Scientist: The target is methyltransferase-like protein 5 from Methanobacteriaceae.

Target sequence: MKKITRKKHLEMRIQSIPPHPKPKVELEQYSTPSVIASDLLWNALSLGDIENKDILDLGCGCGIFSIGSMLLGAKSATGIDIDNESLDLARRSADDMGLYNINYIEGDVLDLEDEFNADTIFQNPPFGSQKRADRGIDLGFVKKACDISPDVLYSFHMASTEEFLVNFYQNLSFNITHVFRYSFPIAKIYEFHTDESRNVDVIVIRATL

Starting minibinder: VEKLPKEETVEYSIGGVTMKIYYSLEDGVVTITVLEYIHNDEDADEDDEDRLLEFLELFYKHLFPGYRVRIIR

The predicted pose of the binder on its target:
Amino acid sequence: MKKITRKKHLEMRIQSIPPHPKPKVELEQYSTPSVIASDLLWNALSLGDIENKDILDLGCGCGIFSIGSMLLGAKSATGIDIDNESLDLARRSADDMGLYNINYIEGDVLDLEDEFNADTIFQNPPFGSQKRADRGIDLGFVKKACDISPDVLYSFHMASTEEFLVNFYQNLSFNITHVFRYSFPIAKIYEFHTDESRNVDVIVIRATL
Amino acid sequence: VEKLPKEETVEYSIGGVTMKIYYSLEDGVVTITVLEYIHNDEDADEDDEDRLLEFLELFYKHLFPGYRVRIIR
């Protein structure tokens, strides 16, 4: 496979990672668009957070960030997701791309008892938009990341919660360095019948410890 | 897999490039014919076509597991 030297090359490569063929709305199994994932990964690369780093991807789904990190020269990547079907797709994609030093573990991020070490954490937790009981799951992911104590965390959140999140991160002693802003398309292919597409405004907080 | 047709014309737009293809399945092979290839921006890269062919090979390998992928330019 050809070396990735431009952001669009990364986008083309990660676009080949299949979305879950039967996404479960209750698990909020929405694939990060390749345009957004490639932009975030390219920024993380430029900030020195990927090359020769140990990557941990919490709520990894089909492996976009773990695979994308390895394509950009990460030392290793580990993906954790509750849905083993998604992990099987991630394993298949990694194998097809000739990636090794990448592992996928089935588990609930909030209930992890194992000790993990990582230089860089990526996480795209459920936003809690589907169920009342899912509210605050993204905060639990941030707390778990804090316990792991990486050099840097990249965490996806609803943009509407930004003001609250700044205080939450500070109380955990995270130093927020960047806020990346994206608009996620809500997938019409799941349940939508309207003529108009809808987007959700999302932020990604880059924070250091 | 049961919902994907045995042949179809499909268009992909990735990284400022559009590629139109036709695929068909026969005898354990998915054959992809490239019908059209268009740069949508001025930032053309001479490797863009080869990278999109890589995308097609990887993507259709996942769409039709167990099939061999063959691309005709």

Colleague: All structures and outcomes here are computed predictions, with no experimental confirmation.

Scientist: What happens with Asp43 to Tyr in a binder loop, together with His62 to Val in its helix?

Colleague: The mutant underperforms in silico. Asp43 has a salt bridge to target Arg6 and backbone hydrogen bonds to Arg6 and Lys8, while His62 hydrogen-bonds to target Ser93 and Asp96. The new side chains remove a charge and a polar ring, but the mutant has no reliable placement, and neither substitution can be blamed alone.

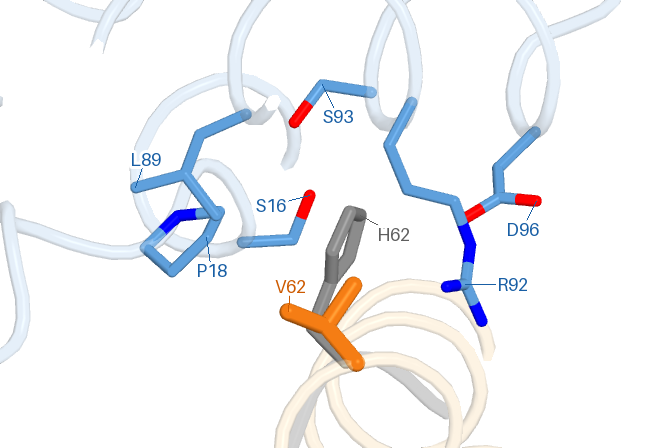
His62 to Val overlaid on the starting pose near target Arg92, Ser93 and Asp96, with the old side chain gray, the new one orange and target residues blue. Each close-up shows one of several predicted models, with close polar atoms joined by dashes; the discussion ignores those that don't recur across predictions.

Scientist: And Ile14 to Tyr, in the binder's first strand?

Colleague: Predicted affinity falls. Ile14 rests against target Glu11, Met12 and Gln15. The larger ring may fit poorly in this starting design, though its position is uncertain.

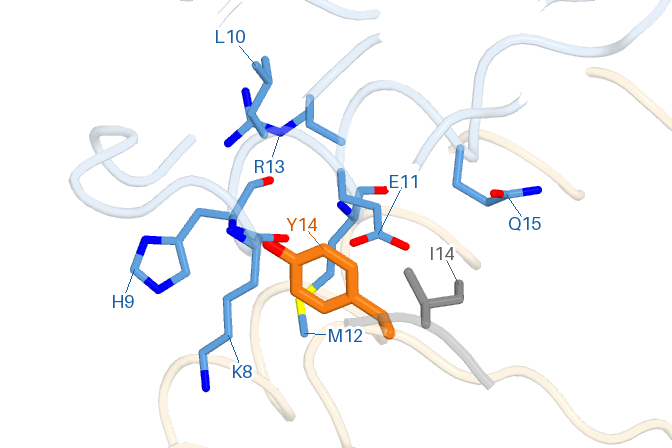
Ile14 to Tyr overlaid on the starting pose, beside target Glu11, Met12 and Gln15.

Scientist: What about Leu52 to Phe in the binder's helix?

Colleague: Computed binding goes up sharply, and this becomes the template, the design that further mutants build on. Both residues contact target Met12, but an aromatic ring plausibly covers its flexible, sulfur-containing side chain better. Nearby, binder Asp45 and Asp48 gain packing, although hydrogen bonds to target His9 are lost.

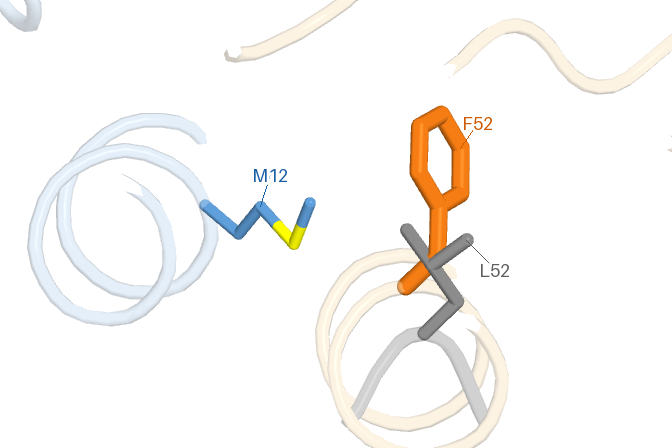
Leu52 to Phe beside target Met12.

Scientist: Suppose we then change Phe52 to Tyr.

Colleague: That is disfavored by the calculation, so Phe stays. The ring still meets target Met12, but binder Asp48 no longer lies against target Lys8. The added hydroxyl may be unwelcome at a nonpolar contact.

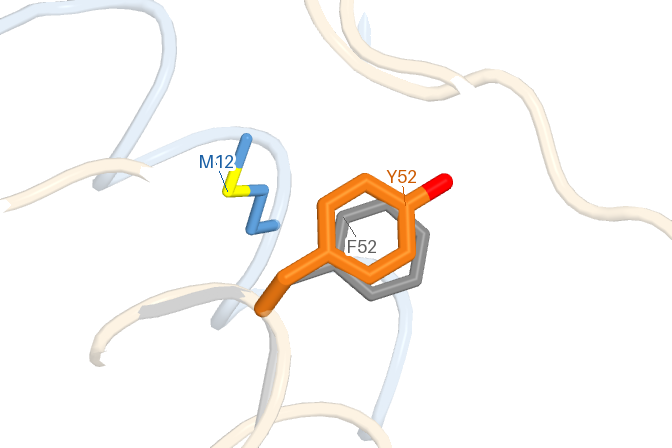
Phe52 to Tyr beside target Met12.

Scientist: How does Asp45 to His, in the binder's loop, fare?

Colleague: It is predicted to be very harmful. Asp45 sits against target Arg6 and His9 and forms a salt bridge with the arginine. Histidine is mostly neutral, so the lost charge may be why no dependable complex emerges.

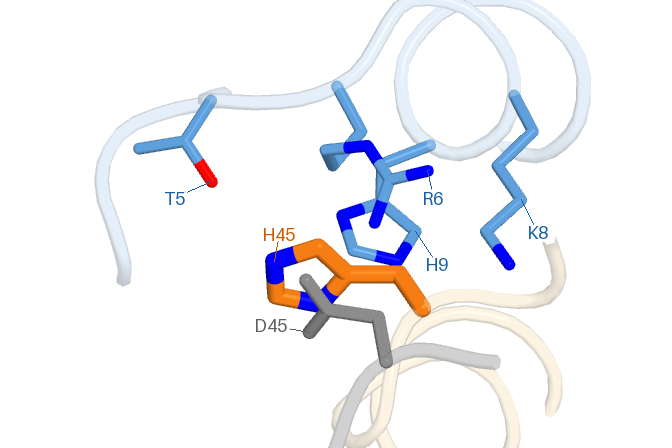
Asp45 to His overlaid on the template pose, near target Arg6 and His9.

Scientist: And Glu54 to Ala in the binder's helix?

Colleague: Predicted affinity falls steeply. Glu54 pairs with target Arg13, which a methyl group cannot do, and the binder's placement becomes uncertain. That suggests an important salt bridge.

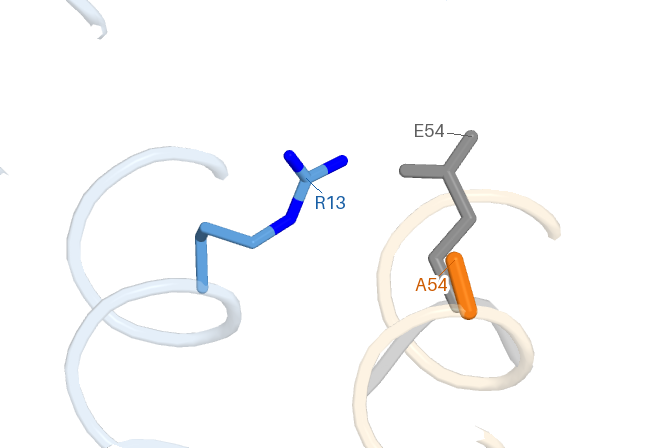
Glu54 to Ala overlaid on the template pose, near target Arg13.

Scientist: What does Gly15 to Arg do in a binder loop?

Colleague: It underperforms badly in silico. Gly15 only grazes target Lys8 and Glu11. Arginine may crowd that spot or be repelled by the lysine, but there is no trustworthy structure to settle it.

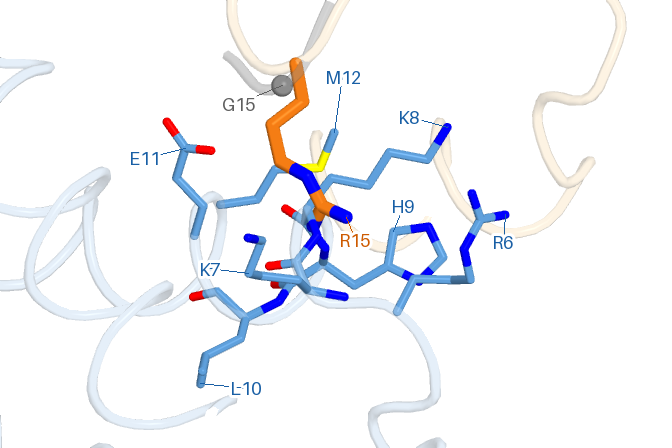
Gly15 to Arg overlaid on the template pose, near target Lys8 and Glu11.

Scientist: What about Phe55 to Thr in the binder's helix?

Colleague: Computed binding goes down a long way. The ring spans target Met12, Gln15 and Ser16. Threonine is probably too small to cover them, and its branched side chain suits helices poorly. The mutant finds no convincing fit.

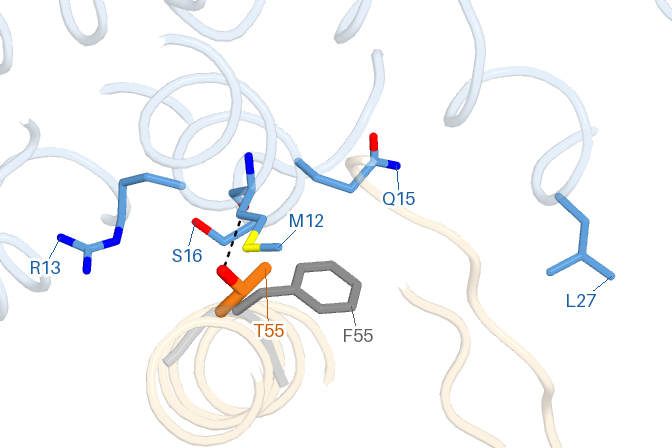
Phe55 to Thr with target Met12, Gln15 and Ser16.

Scientist: And Pro5 to Met, in a loop near the binder's amino terminus?

Colleague: The calculation strongly disfavors it and cannot place the binder reliably. Pro5 has no consistent contact with the target, so the contacts don't explain this.

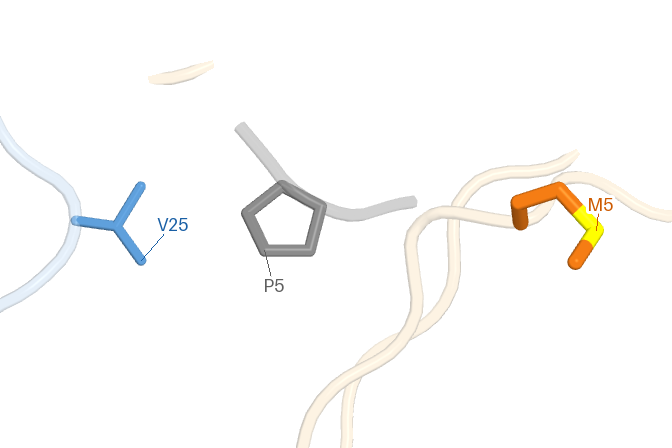
Pro5 to Met overlaid on the template pose, with target Val25.

Scientist: Take two substitutions in the binder's helix, Arg51 to Leu and Leu58 to Glu.

Colleague: Together they are predicted to be harmful. Leu51 still touches target His9 but loses arginine's hydrogen bonds to the backbone of target Lys2 and Lys3. Glu58 gives up leucine's packing against target Arg13, Ser16, Asp96 and Met97, and puts a like charge near Asp96. Either change could be responsible.

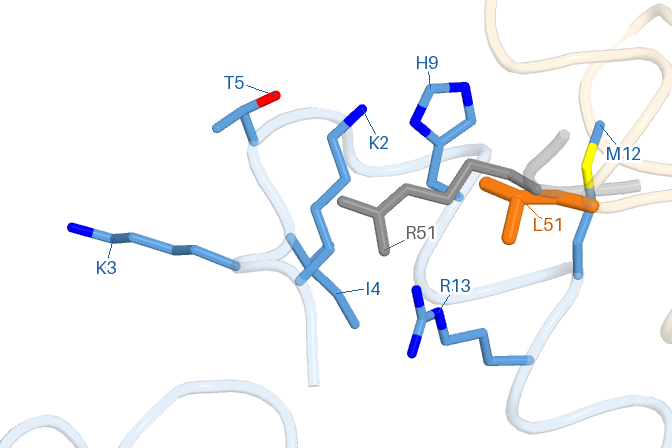
Arg51 to Leu with target Lys2, Lys3 and His9.

Scientist: How about Tyr12 to Leu in the binder's first strand, with Phe55 to Tyr?

Colleague: Predicted affinity falls markedly. Position 12 makes no lasting target contact either way, and Tyr55 keeps phenylalanine's partners, though backbone hydrogen bonds to target Arg6 and Arg92 disappear elsewhere. Burying a hydroxyl may be costly, or Leu12 may unsettle the binder's fold.

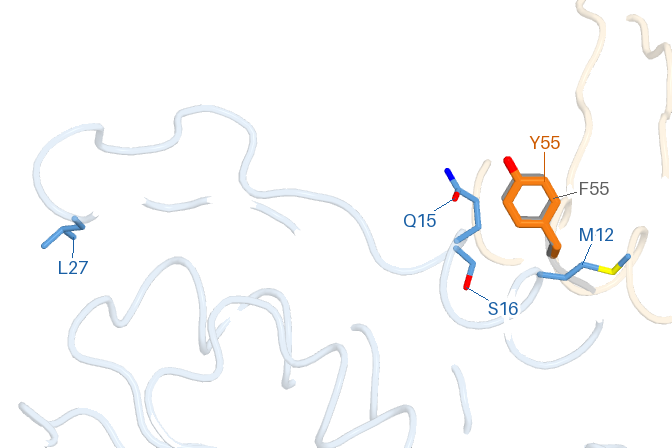
Phe55 to Tyr with target Met12, Gln15 and Ser16.

Scientist: And Phe55 to Leu with His62 to Tyr, both in the binder's helix?

Colleague: This mutant underperforms severely in silico. Leucine offers target Met12 less surface than the ring does, and tyrosine may be too large where His62 meets target Pro18 and Arg92. The placement is unreliable, and the two effects can't be separated.

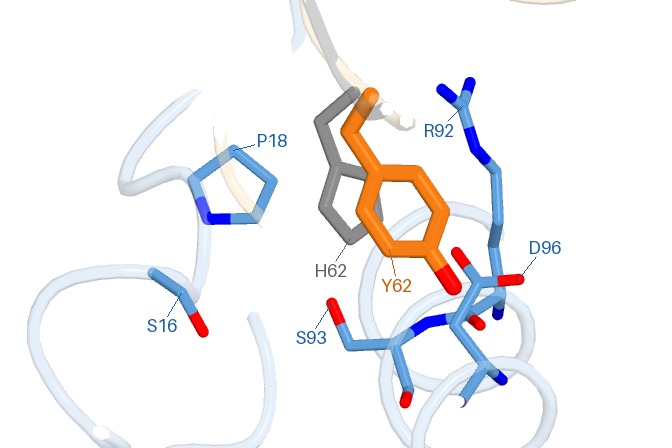
His62 to Tyr overlaid on the template pose, near target Pro18 and Arg92.

Scientist: What if Ile14 to Tyr comes with Ala44 to Thr, in the binder's loop?

Colleague: The pair is predicted to be harmless but no help, so the template stays. Tyr14 keeps target Gln15 and loses Glu11 and Met12, perhaps offset by a new backbone hydrogen bond from binder Gly15 to Glu11. Position 44 only skims target Arg6 and Lys8 either way. Tyr14 is disfavored in the starting design, so Phe52 or Thr44 may make it tolerable here.

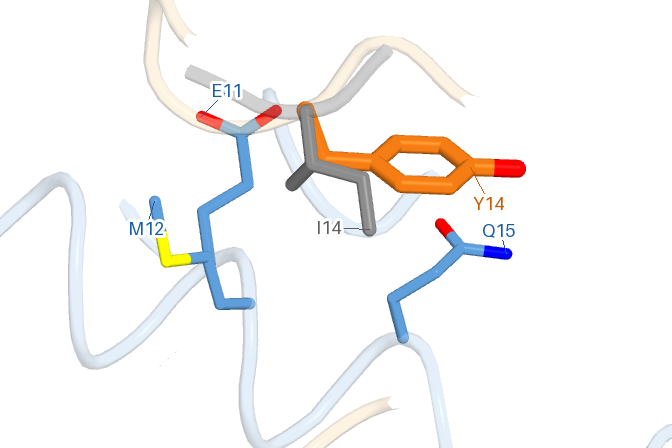
Ile14 to Tyr with target Glu11, Met12 and Gln15.

Scientist: What about Asp48 to Glu in the binder's helix?

Colleague: Computed binding goes down sharply. Asp48 nestles against target Lys8, forms a salt bridge with it and hydrogen-bonds to target His9. Glutamate keeps the charge yet yields no well-defined complex, which suggests that side-chain length matters here.

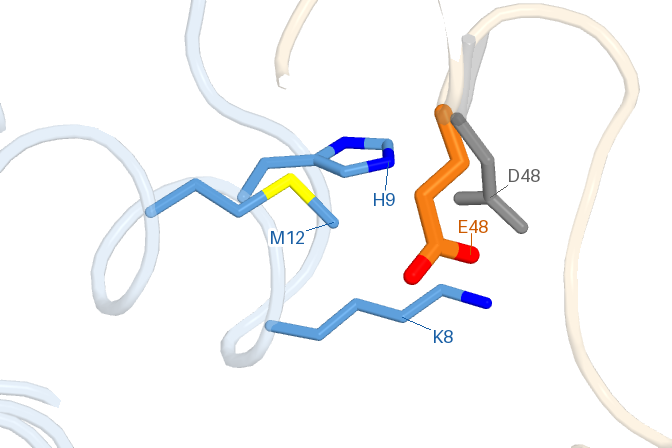
Asp48 to Glu overlaid on the template pose, near target Lys8 and His9.

Scientist: And binder Arg51 to Trp?

Colleague: It outperforms the template in silico and replaces it. Arginine holds a positive charge close to target Arg13. Tryptophan gives up the hydrogen bonds to the target backbone but lies against target Lys2, Lys3, Ile4, His9 and Arg13, and hydrogen-bonds to His9. Target Lys2 also trades its salt bridge with binder Asp47 for one with Glu54. Broader packing and less repulsion probably both contribute; leucine also removes the charge, but reaches only His9.

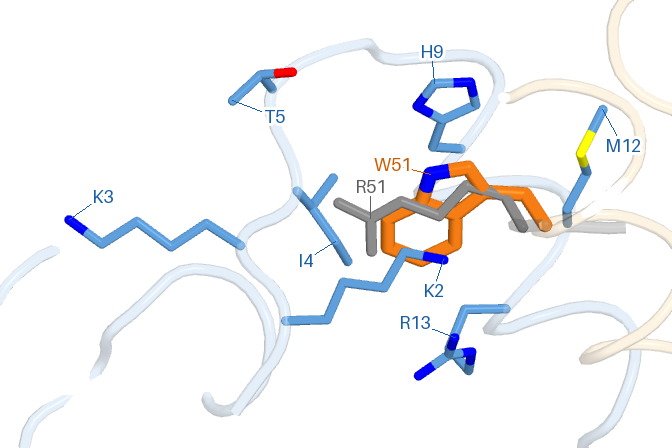
Arg51 to Trp with target Lys2, Ile4, His9 and Arg13.

Scientist: What do Asp50 to Glu and Phe59 to Lys do in the binder's helix?

Colleague: Predicted affinity rises, and both join the template. Asp50 hardly reaches target Lys2, whereas the longer glutamate forms a salt bridge with it. Phe59 leans on target Ser16, which Lys59 merely brushes, and binder Asp45 regains its packing against target Arg6. The new bridge is a tempting explanation, but the substitutions come together.

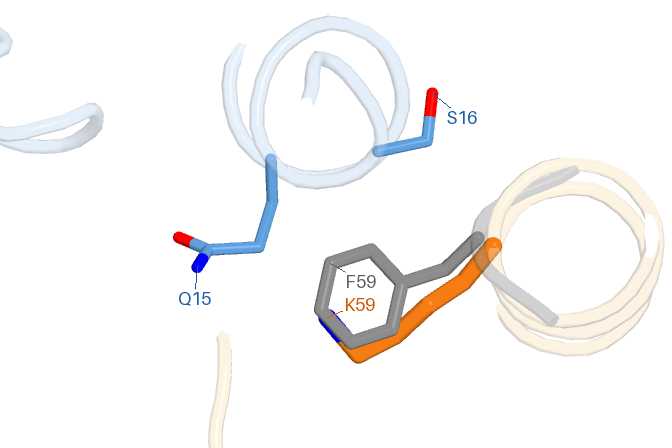
Phe59 to Lys with target Gln15 and Ser16.

Scientist: Then what about binder Glu50 to Gln?

Colleague: Computed binding is about unchanged, and Glu50 stays. The neutral amide loses the salt bridge to target Lys2, while binder Asp43 gains one to target Arg6. The bridge at position 50 therefore seems dispensable, or at least replaceable.

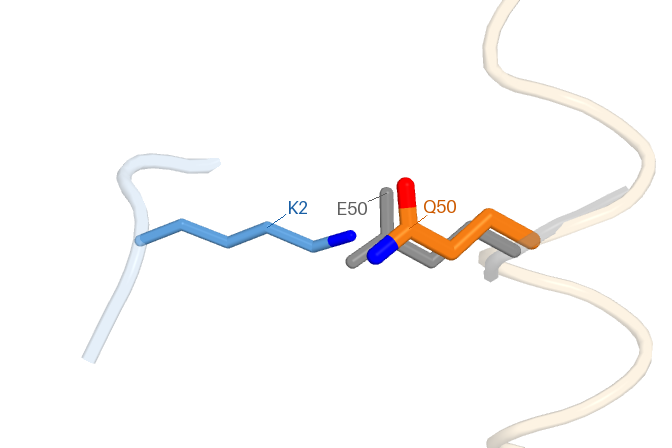
Glu50 to Gln with target Lys2.

Scientist: Which design comes out best overall?

Colleague: The one carrying Leu52 to Phe, Arg51 to Trp, Asp50 to Glu and Phe59 to Lys. It far outperforms the start in silico, and its interface is predicted with confidence.

Its sequence: VEKLPKEETVEYSIGGVTMKIYYSLEDGVVTITVLEYIHNDEDADEDDEEWFLEFLELKYKHLFPGYRVRIIR

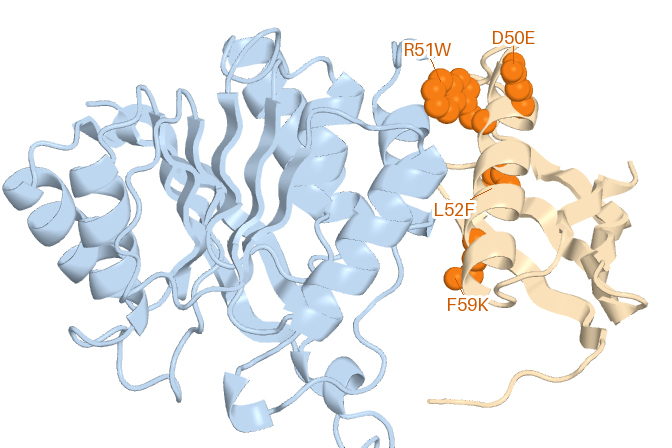
The whole final complex, with the target pale blue, the binder pale orange and side chains that differ from the start as orange spheres.

Scientist: So what does this target want from a binder?

Colleague: The predictions favor a helix with a largely aromatic face: Phe52 and Phe55 over target Met12, and Trp51 across target Ile4, His9 and Arg13. Binder Ile14 and Leu58 extend that nonpolar surface. Around it they favor acids matched to the target's basic residues, with binder Asp45 at Arg6, the short Asp48 at Lys8 and Glu54 at Arg13 and Lys2. Binder position 50 accepts an acid or an amide.

They argue against removing the binder's acids at 45 and 54, lengthening Asp48, adding a hydroxyl at 52, shrinking Phe55, or replacing Gly15 with Arg or Pro5 with Met. Keeping Asp43 and His62 and avoiding an acid at 58, near target Asp96, also look prudent, though that evidence comes only from paired substitutions.